A lone tryptophan sits at the edge of a leucine-rich patch on a (2Fe-2S)-binding protein from Actinomycetes. That helical surface, bordered by arginines, is the target of a 64-residue minibinder.

Target sequence: MTTTAVDLTRRLEDTEALDQLVGAVRPLADALVADPDRRDLLQGAWLGHALHPVLTDLPIGFWASAVTLDLVGGRDARGAAQRLVGLGLLTWLPTAVTGWAQWAATEKREQRVGLVHAVVNAGAMVGFAASWSARRRGDHARGVARGLASVAVLGVGGYLGGHLVEMRKSASGG

Starting binder: MEEILDFADDILDDPDFQDVVREIFRDIFLGDDPDPDPDDLEETEEAFQSYMSFLRYLVAVLRQ

Folding the sequences together gives this model.
Amino acid sequence: MTTTAVDLTRRLEDTEALDQLVGAVRPLADALVADPDRRDLLQGAWLGHALHPVLTDLPIGFWASAVTLDLVGGRDARGAAQRLVGLGLLTWLPTAVTGWAQWAATEKREQRVGLVHAVVNAGAMVGFAASWSARRRGDHARGVARGLASVAVLGVGGYLGGHLVEMRKSASGG
Amino acid sequence: MEEILDFADDILDDPDFQDVVREIFRDIFLGDDPDPDPDDLEETEEAFQSYMSFLRYLVAVLRQ
């Protein structure tokens, strides 16, 4: 008996309806990696490993730390939490760019799951941007609430990212 | 697709958007300092401008 999360993610692999959206965004991803030197940079050839997973540590770490300070840091930590949310926002874009570069090199079933992963993570970024804006205005309570909701969305994105890693292991053998 | 990229350029040229991104950079690097060192102000503005240049470059790449 498979778990509900595994069943849902496997449905995404087989969801042909996503193919229209995949086809619509693929030219943008192809443009990103059209130059071989840029492709090798963004895909991590110089690192010997994929670059995108390394960069994901930055927004995840900054945003998790901001939420941690909201929960345990009290009033004195509010400025630090706000700065961490901002760092997550600024580091999110390079992370996303490398993700699309990696996505361009993947097969159709992985592209379906990867597309949903990208949309979920973009939603988390928008939520953290809204959190930052509320904190900047002095509305700490709303900033914290938006941060908590956004970290939950980020968790779903992380699960999908882990699934993508498992798909790559299966495709490459082992 | 050109319409999405035109919208992106409009956002990147929007002074309100630029002000938000600049404020994120100032918040990160300067915090609540009421009288920041002029060198730190210049470095913060340079970092902001580099980030905006990266965003504009990305849109240009996607138009290819």

Every structure and binding effect here comes from computation, not measurement.

At the start, the binder's second helix lays I24, F25 and I28 around target L90, with I24 also meeting the tryptophan, W132. Binder E23 and D27 handle the polar rim, while the third helix reaches across target L90, L93, V97, R38 and L28. Each candidate makes one or two swaps in the current lead, the best binder so far.

What does E23->I + L58->Q do to the starting design?

Result: It comes out far behind in the prediction, with no reliable placement on the target. Binder E23 forms a salt bridge with target R136, and binder L58 rests against target V97. Isoleucine removes the charge and glutamine makes a greasy contact polar, so either could be responsible.

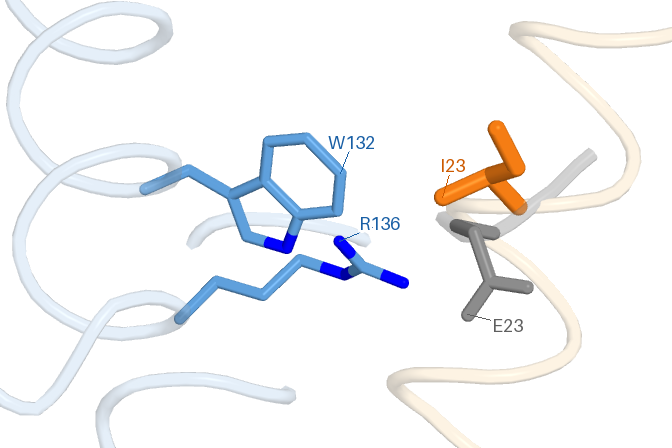
E23->I near target W132 and R136, with the old side chain gray, the new one orange and target residues blue. Dashes in these pictures mark polar contacts in a single prediction; the text counts only contacts that most of the models share.

How does D27->E fare?

Result: The swap is computed to be strongly unfavorable. In the second helix, D27 hydrogen-bonds to target Q82 and has a backbone hydrogen bond with target R83. Glutamate keeps the charge, yet no dependable complex emerges, suggesting that one extra carbon spoils the local geometry.

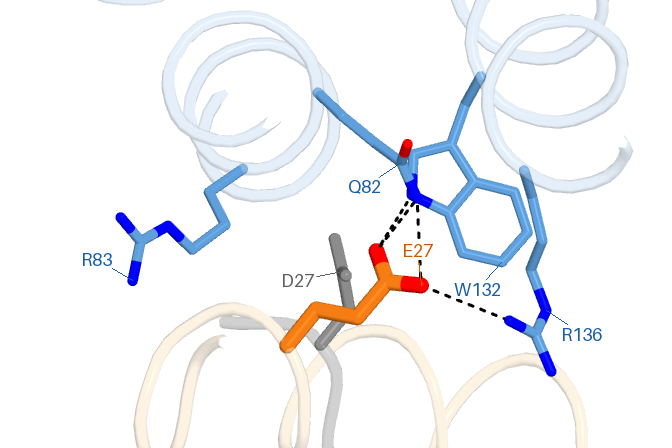
D27->E beside target Q82, R83, W132 and R136.

What about I28->K + G31->P?

Result: This pair falls far behind in the prediction, its binding position uncertain. Binder I28 nestles against target G86, L87 and L90, while G31, in the following binder loop, grazes target R83. Lysine may pay for bringing charge into a nonpolar spot, or proline may restrict the loop.

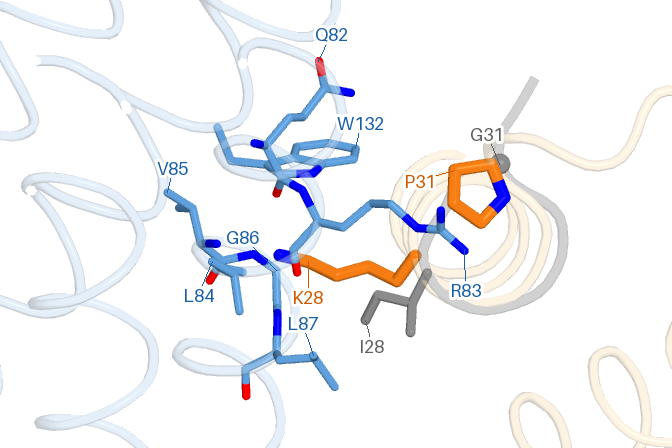
I28->K + G31->P, overlaid on the earlier pose near target R83, G86 and L87.

Where does I28->M + F54->Y land?

Result: The candidate is computed to be much less favorable, and it has no convincing docked arrangement. Flexible methionine replaces the branched side chain over target G86, L87 and L90. Binder F54, in the third helix, has no consistent target contact to lose, but its swap could still contribute.

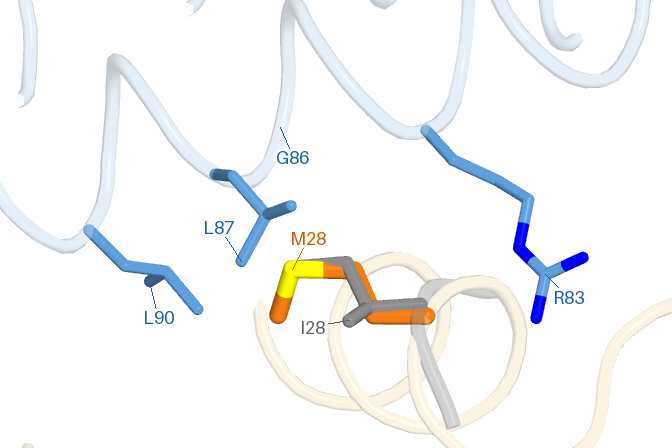
I28->M, overlaid on the earlier pose with target R83, G86, L87 and L90.

What happens with E23->W + Y51->F?

Result: The prediction puts it far behind and cannot place it with confidence. Tryptophan cannot reproduce the salt bridge to target R136. Phenylalanine lacks the hydroxyl through which binder Y51, in the third helix, hydrogen-bonds to the backbone of target L90. Either loss might matter.

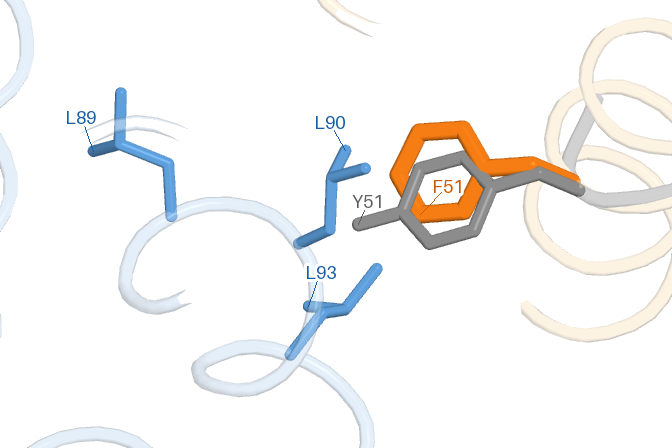
Y51->F, overlaid on the earlier pose beside target L89, L90 and L93.

How does the binder take I24->V + F29->Q?

Result: Together these second-helix swaps are computed to be highly unfavorable, leaving the complex unresolved. Binder I24 fits among target G86, L90 and W132, whereas binder F29 only brushes target R83. Valine may underfill the first site, or glutamine may disturb the binder's own packing.

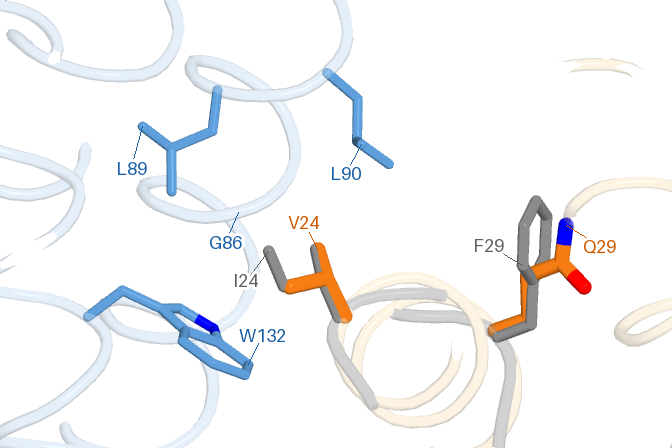
I24->V + F29->Q, with target G86, L89, L90 and W132.

What comes of V61->A + L62->M?

Result: It comes out ahead in the prediction and becomes the current lead. Near the end of the third helix, V61 leans on target R38, while alanine just skims target A31 and R38. Position 62 shifts from target L28 to A31 and L32, perhaps helped by methionine's flexible reach. Elsewhere, binder I4 picks up target L28, and binder D27 gains a salt bridge to target R136. The credit belongs to the pair.

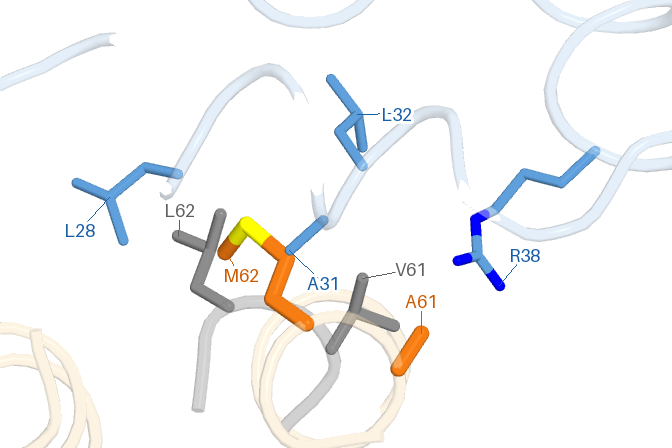
V61->A + L62->M among target L28, A31, L32 and R38.

What is the effect of L55->K?

Result: Lysine is computed to be unfavorable. Like leucine, it contacts target L93 from the third helix, and binder F54 now joins it there. However, the salt bridge between binder D27 and target R136 disappears. Lysine's carbon chain can mimic leucine, but its charged tip probably suits this oily neighborhood less well.

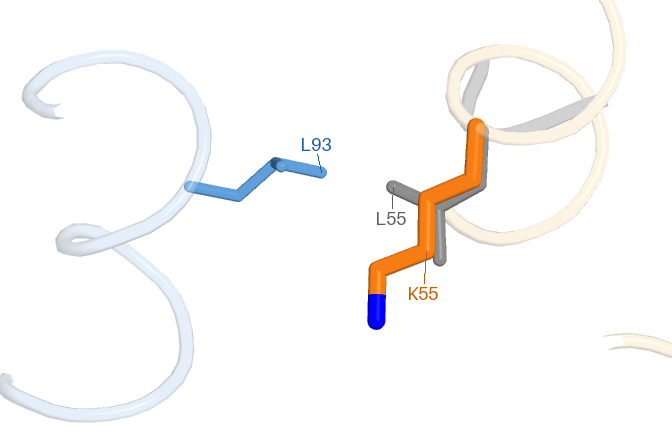
L55->K next to target L93.

How does M1->S + F54->W compare?

Result: The pair comes out far ahead in the prediction, and both swaps join the current lead. At the binder's N-terminus, methionine lies against target P27, L28 and A31, while serine keeps only a light touch on L28. At binder position 54, a glancing contact with target P94 becomes real packing. Tryptophan's broad ring against proline is a plausible source of the gain, though neither swap is tested alone.

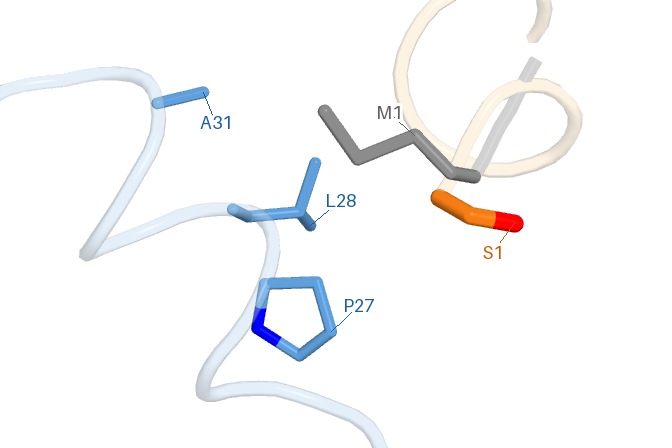
M1->S near target P27, L28 and A31.

What does D27->H + M62->W bring?

Result: It is computed to be very unfavorable, with no trustworthy bound model. Histidine replaces the aspartate that engages target Q82 and R83, while tryptophan replaces a methionine now settled among target L28, A31 and L32. Either ring may be too bulky for its site.

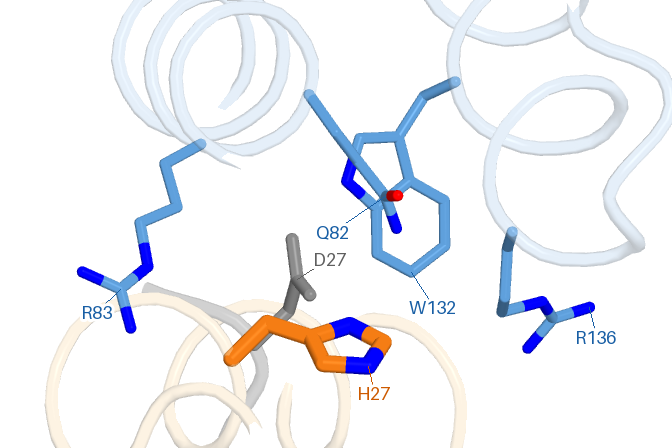
D27->H with target Q82, R83, W132 and R136.

What if the only swap is I28->Q?

Result: Glutamine lands far behind in the prediction, and the binder finds no clear seat. This time the effect belongs to binder position 28 alone. Isoleucine covers target G86, L87 and L90, a surface that probably offers a polar amide little in return for shedding its water.

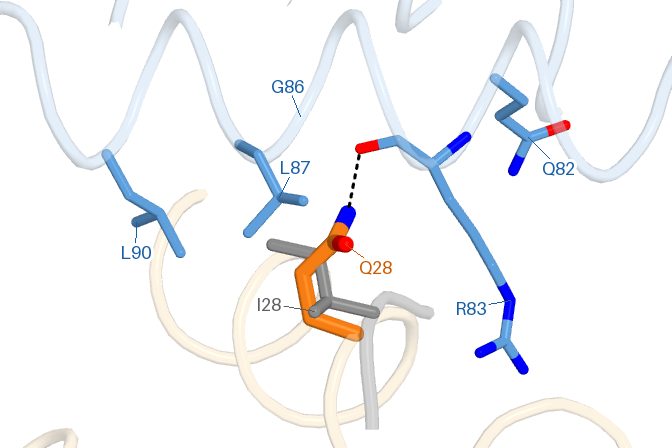
I28->Q beside target Q82, R83, G86, L87 and L90.

How does S1->Y + F25->Y turn out?

Result: The two tyrosines are computed to be strongly unfavorable, and the docking becomes uncertain. Binder S1 hardly reaches target L28, while F25, in the second helix, presses on target L90. A hydroxyl may be unwelcome beside that leucine, though added bulk at the terminus could also hurt.

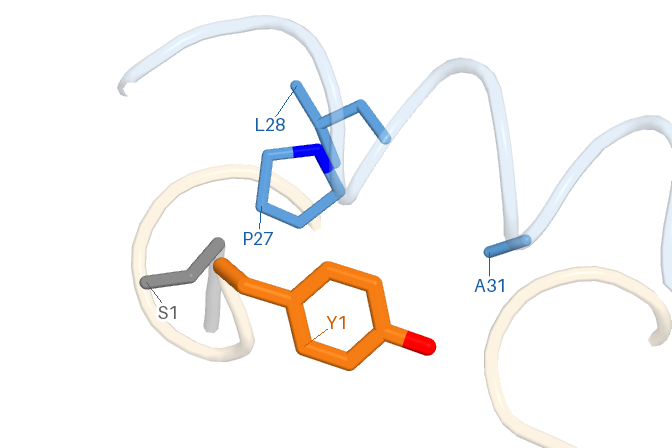
S1->Y near target P27, L28 and A31.

And I28->V?

Result: Valine is computed to be favorable and enters the current lead. It keeps the backbone hydrogen bond with target R83 and the packing against target G86 and L87, while letting go of L90. The contacts alone do not explain the gain, but a smaller side chain that stays branched and nonpolar may sit more comfortably against the target helix.

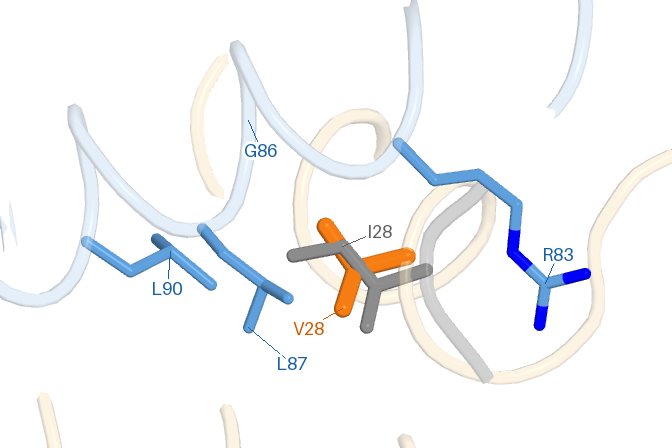
I28->V with target R83, G86, L87 and L90.

What does S1->P do?

Result: It comes out about level in the prediction, so the current lead keeps serine. Proline brushes target A24 and L28, much as serine brushes L28. Neither appears to contribute much to the interface.

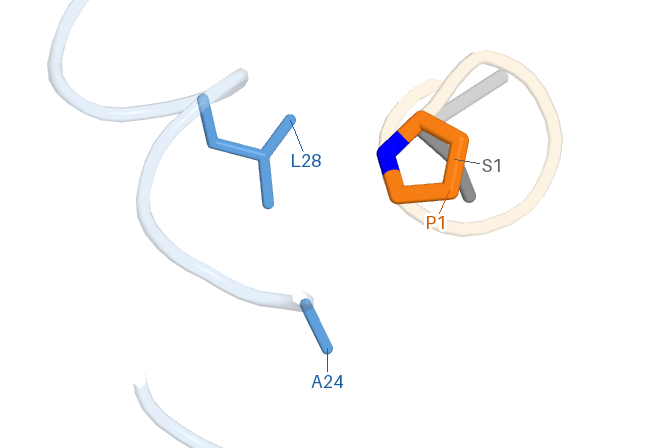
S1->P beside target A24 and L28.

Where does F25->G + M62->I stand?

Result: The prediction leaves this candidate far behind. Isoleucine retains methionine's contacts with target L28, A31 and L32, and binder W54 gains target L93. Glycine, however, scarcely reaches target L90, which phenylalanine covers. The lost ring and glycine's tendency to loosen helices are the likelier causes, although the swaps are not separated.

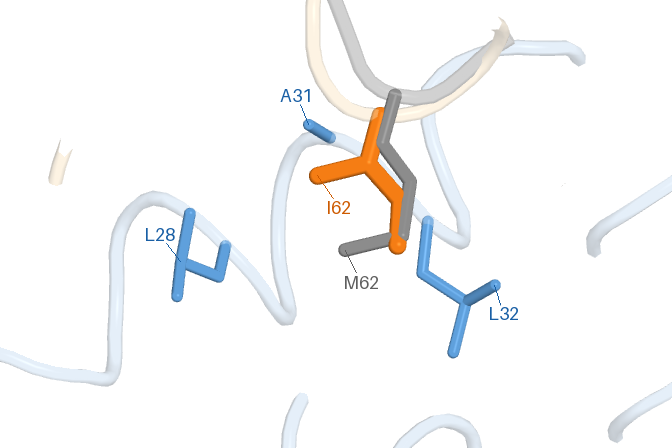
M62->I among target L28, A31 and L32.

How about L5->I + F25->R?

Result: This combination is computed to be highly unfavorable. Position 5, in the first helix, still meets target L28, and arginine still meets target L90. Around them, binder Y51 loses its packing with target L90, and binder M62 leaves target A31 and L32. Binder V28 and Y57 gain target L90 and R38, respectively. A charge on the greasy patch may drive this rearrangement, but the isoleucine could share the blame.

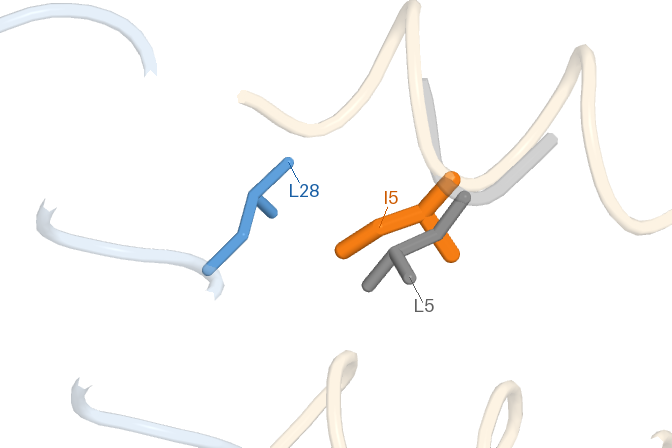
L5->I next to target L28.

What follows from L58->K?

Result: It finishes far behind in the prediction. Leucine sits against target V97, whereas lysine gives up that contact and only grazes target R38. The likely cost is lost hydrophobic packing, perhaps compounded by bringing two positive charges together.

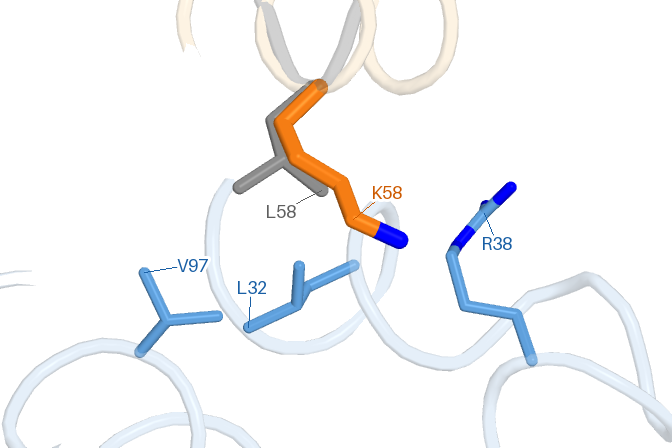
L58->K with target L32, R38 and V97.

How does F29->V + G31->L perform?

Result: The pair is computed to be far less favorable than the current lead. Both original residues just skim target R83. Valine now makes a backbone hydrogen bond with it, and leucine lies against target G79 and R83. These added contacts do not explain the drop, which might reflect strain in the binder's loop or core.

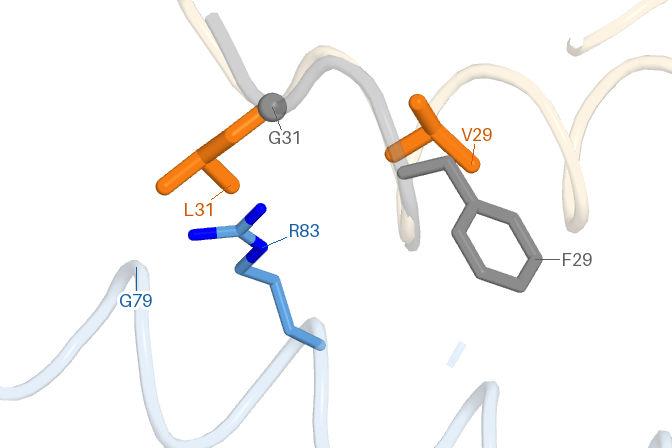
F29->V + G31->L near target G79 and R83.

The best design overall carries M1->S + I28->V + F54->W + V61->A + L62->M. It comes out far ahead of the start in the prediction, with a confidently modelled interface.

Final binder: SEEILDFADDILDDPDFQDVVREIFRDVFLGDDPDPDPDDLEETEEAFQSYMSWLRYLVAAMRQ

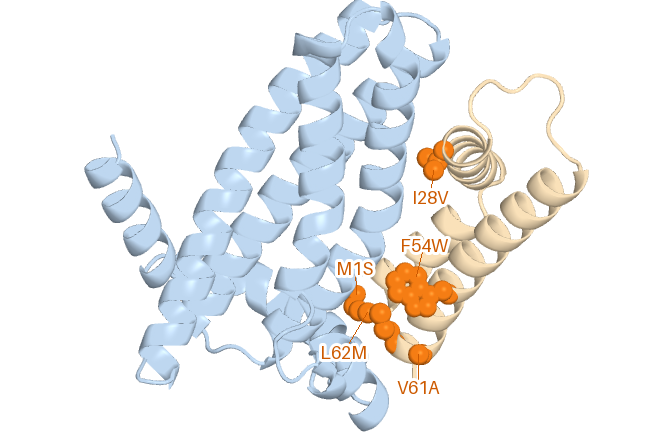
The final complex, with the target pale blue, the binder pale orange and side chains that differ from the start as orange spheres.

For this target, the predictions favor a nonpolar center with precisely placed polar groups around it. On the binder's second helix, I24 and F25 cover target L90, and position 28 suits a small, branched hydrophobe over target G86 and L87, with valine ahead of isoleucine. At the rim, binder D27 hydrogen-bonds to target Q82 and W132, and even glutamate is a poor substitute. Binder E23 pairs with target R136, and binder Y51 bonds to the backbone of target L90. Both look worth keeping, although they, like I24 and F25, are only changed alongside another residue.

Along the third helix, the favored design puts binder W54 over target P94 and V97, leucines 55 and 58 against target L93 and V97, and flexible M62 among target L28, A31 and L32. Binder I4 and L5 add nonpolar cover for target L28, while positions 1 and 61 can be small. The predictions argue against lysine at binder positions 55 and 58, a polar side chain at 28 and a longer one at 27. More tentatively, they discourage replacing F25 or altering F29 and G31, even when the change adds contacts.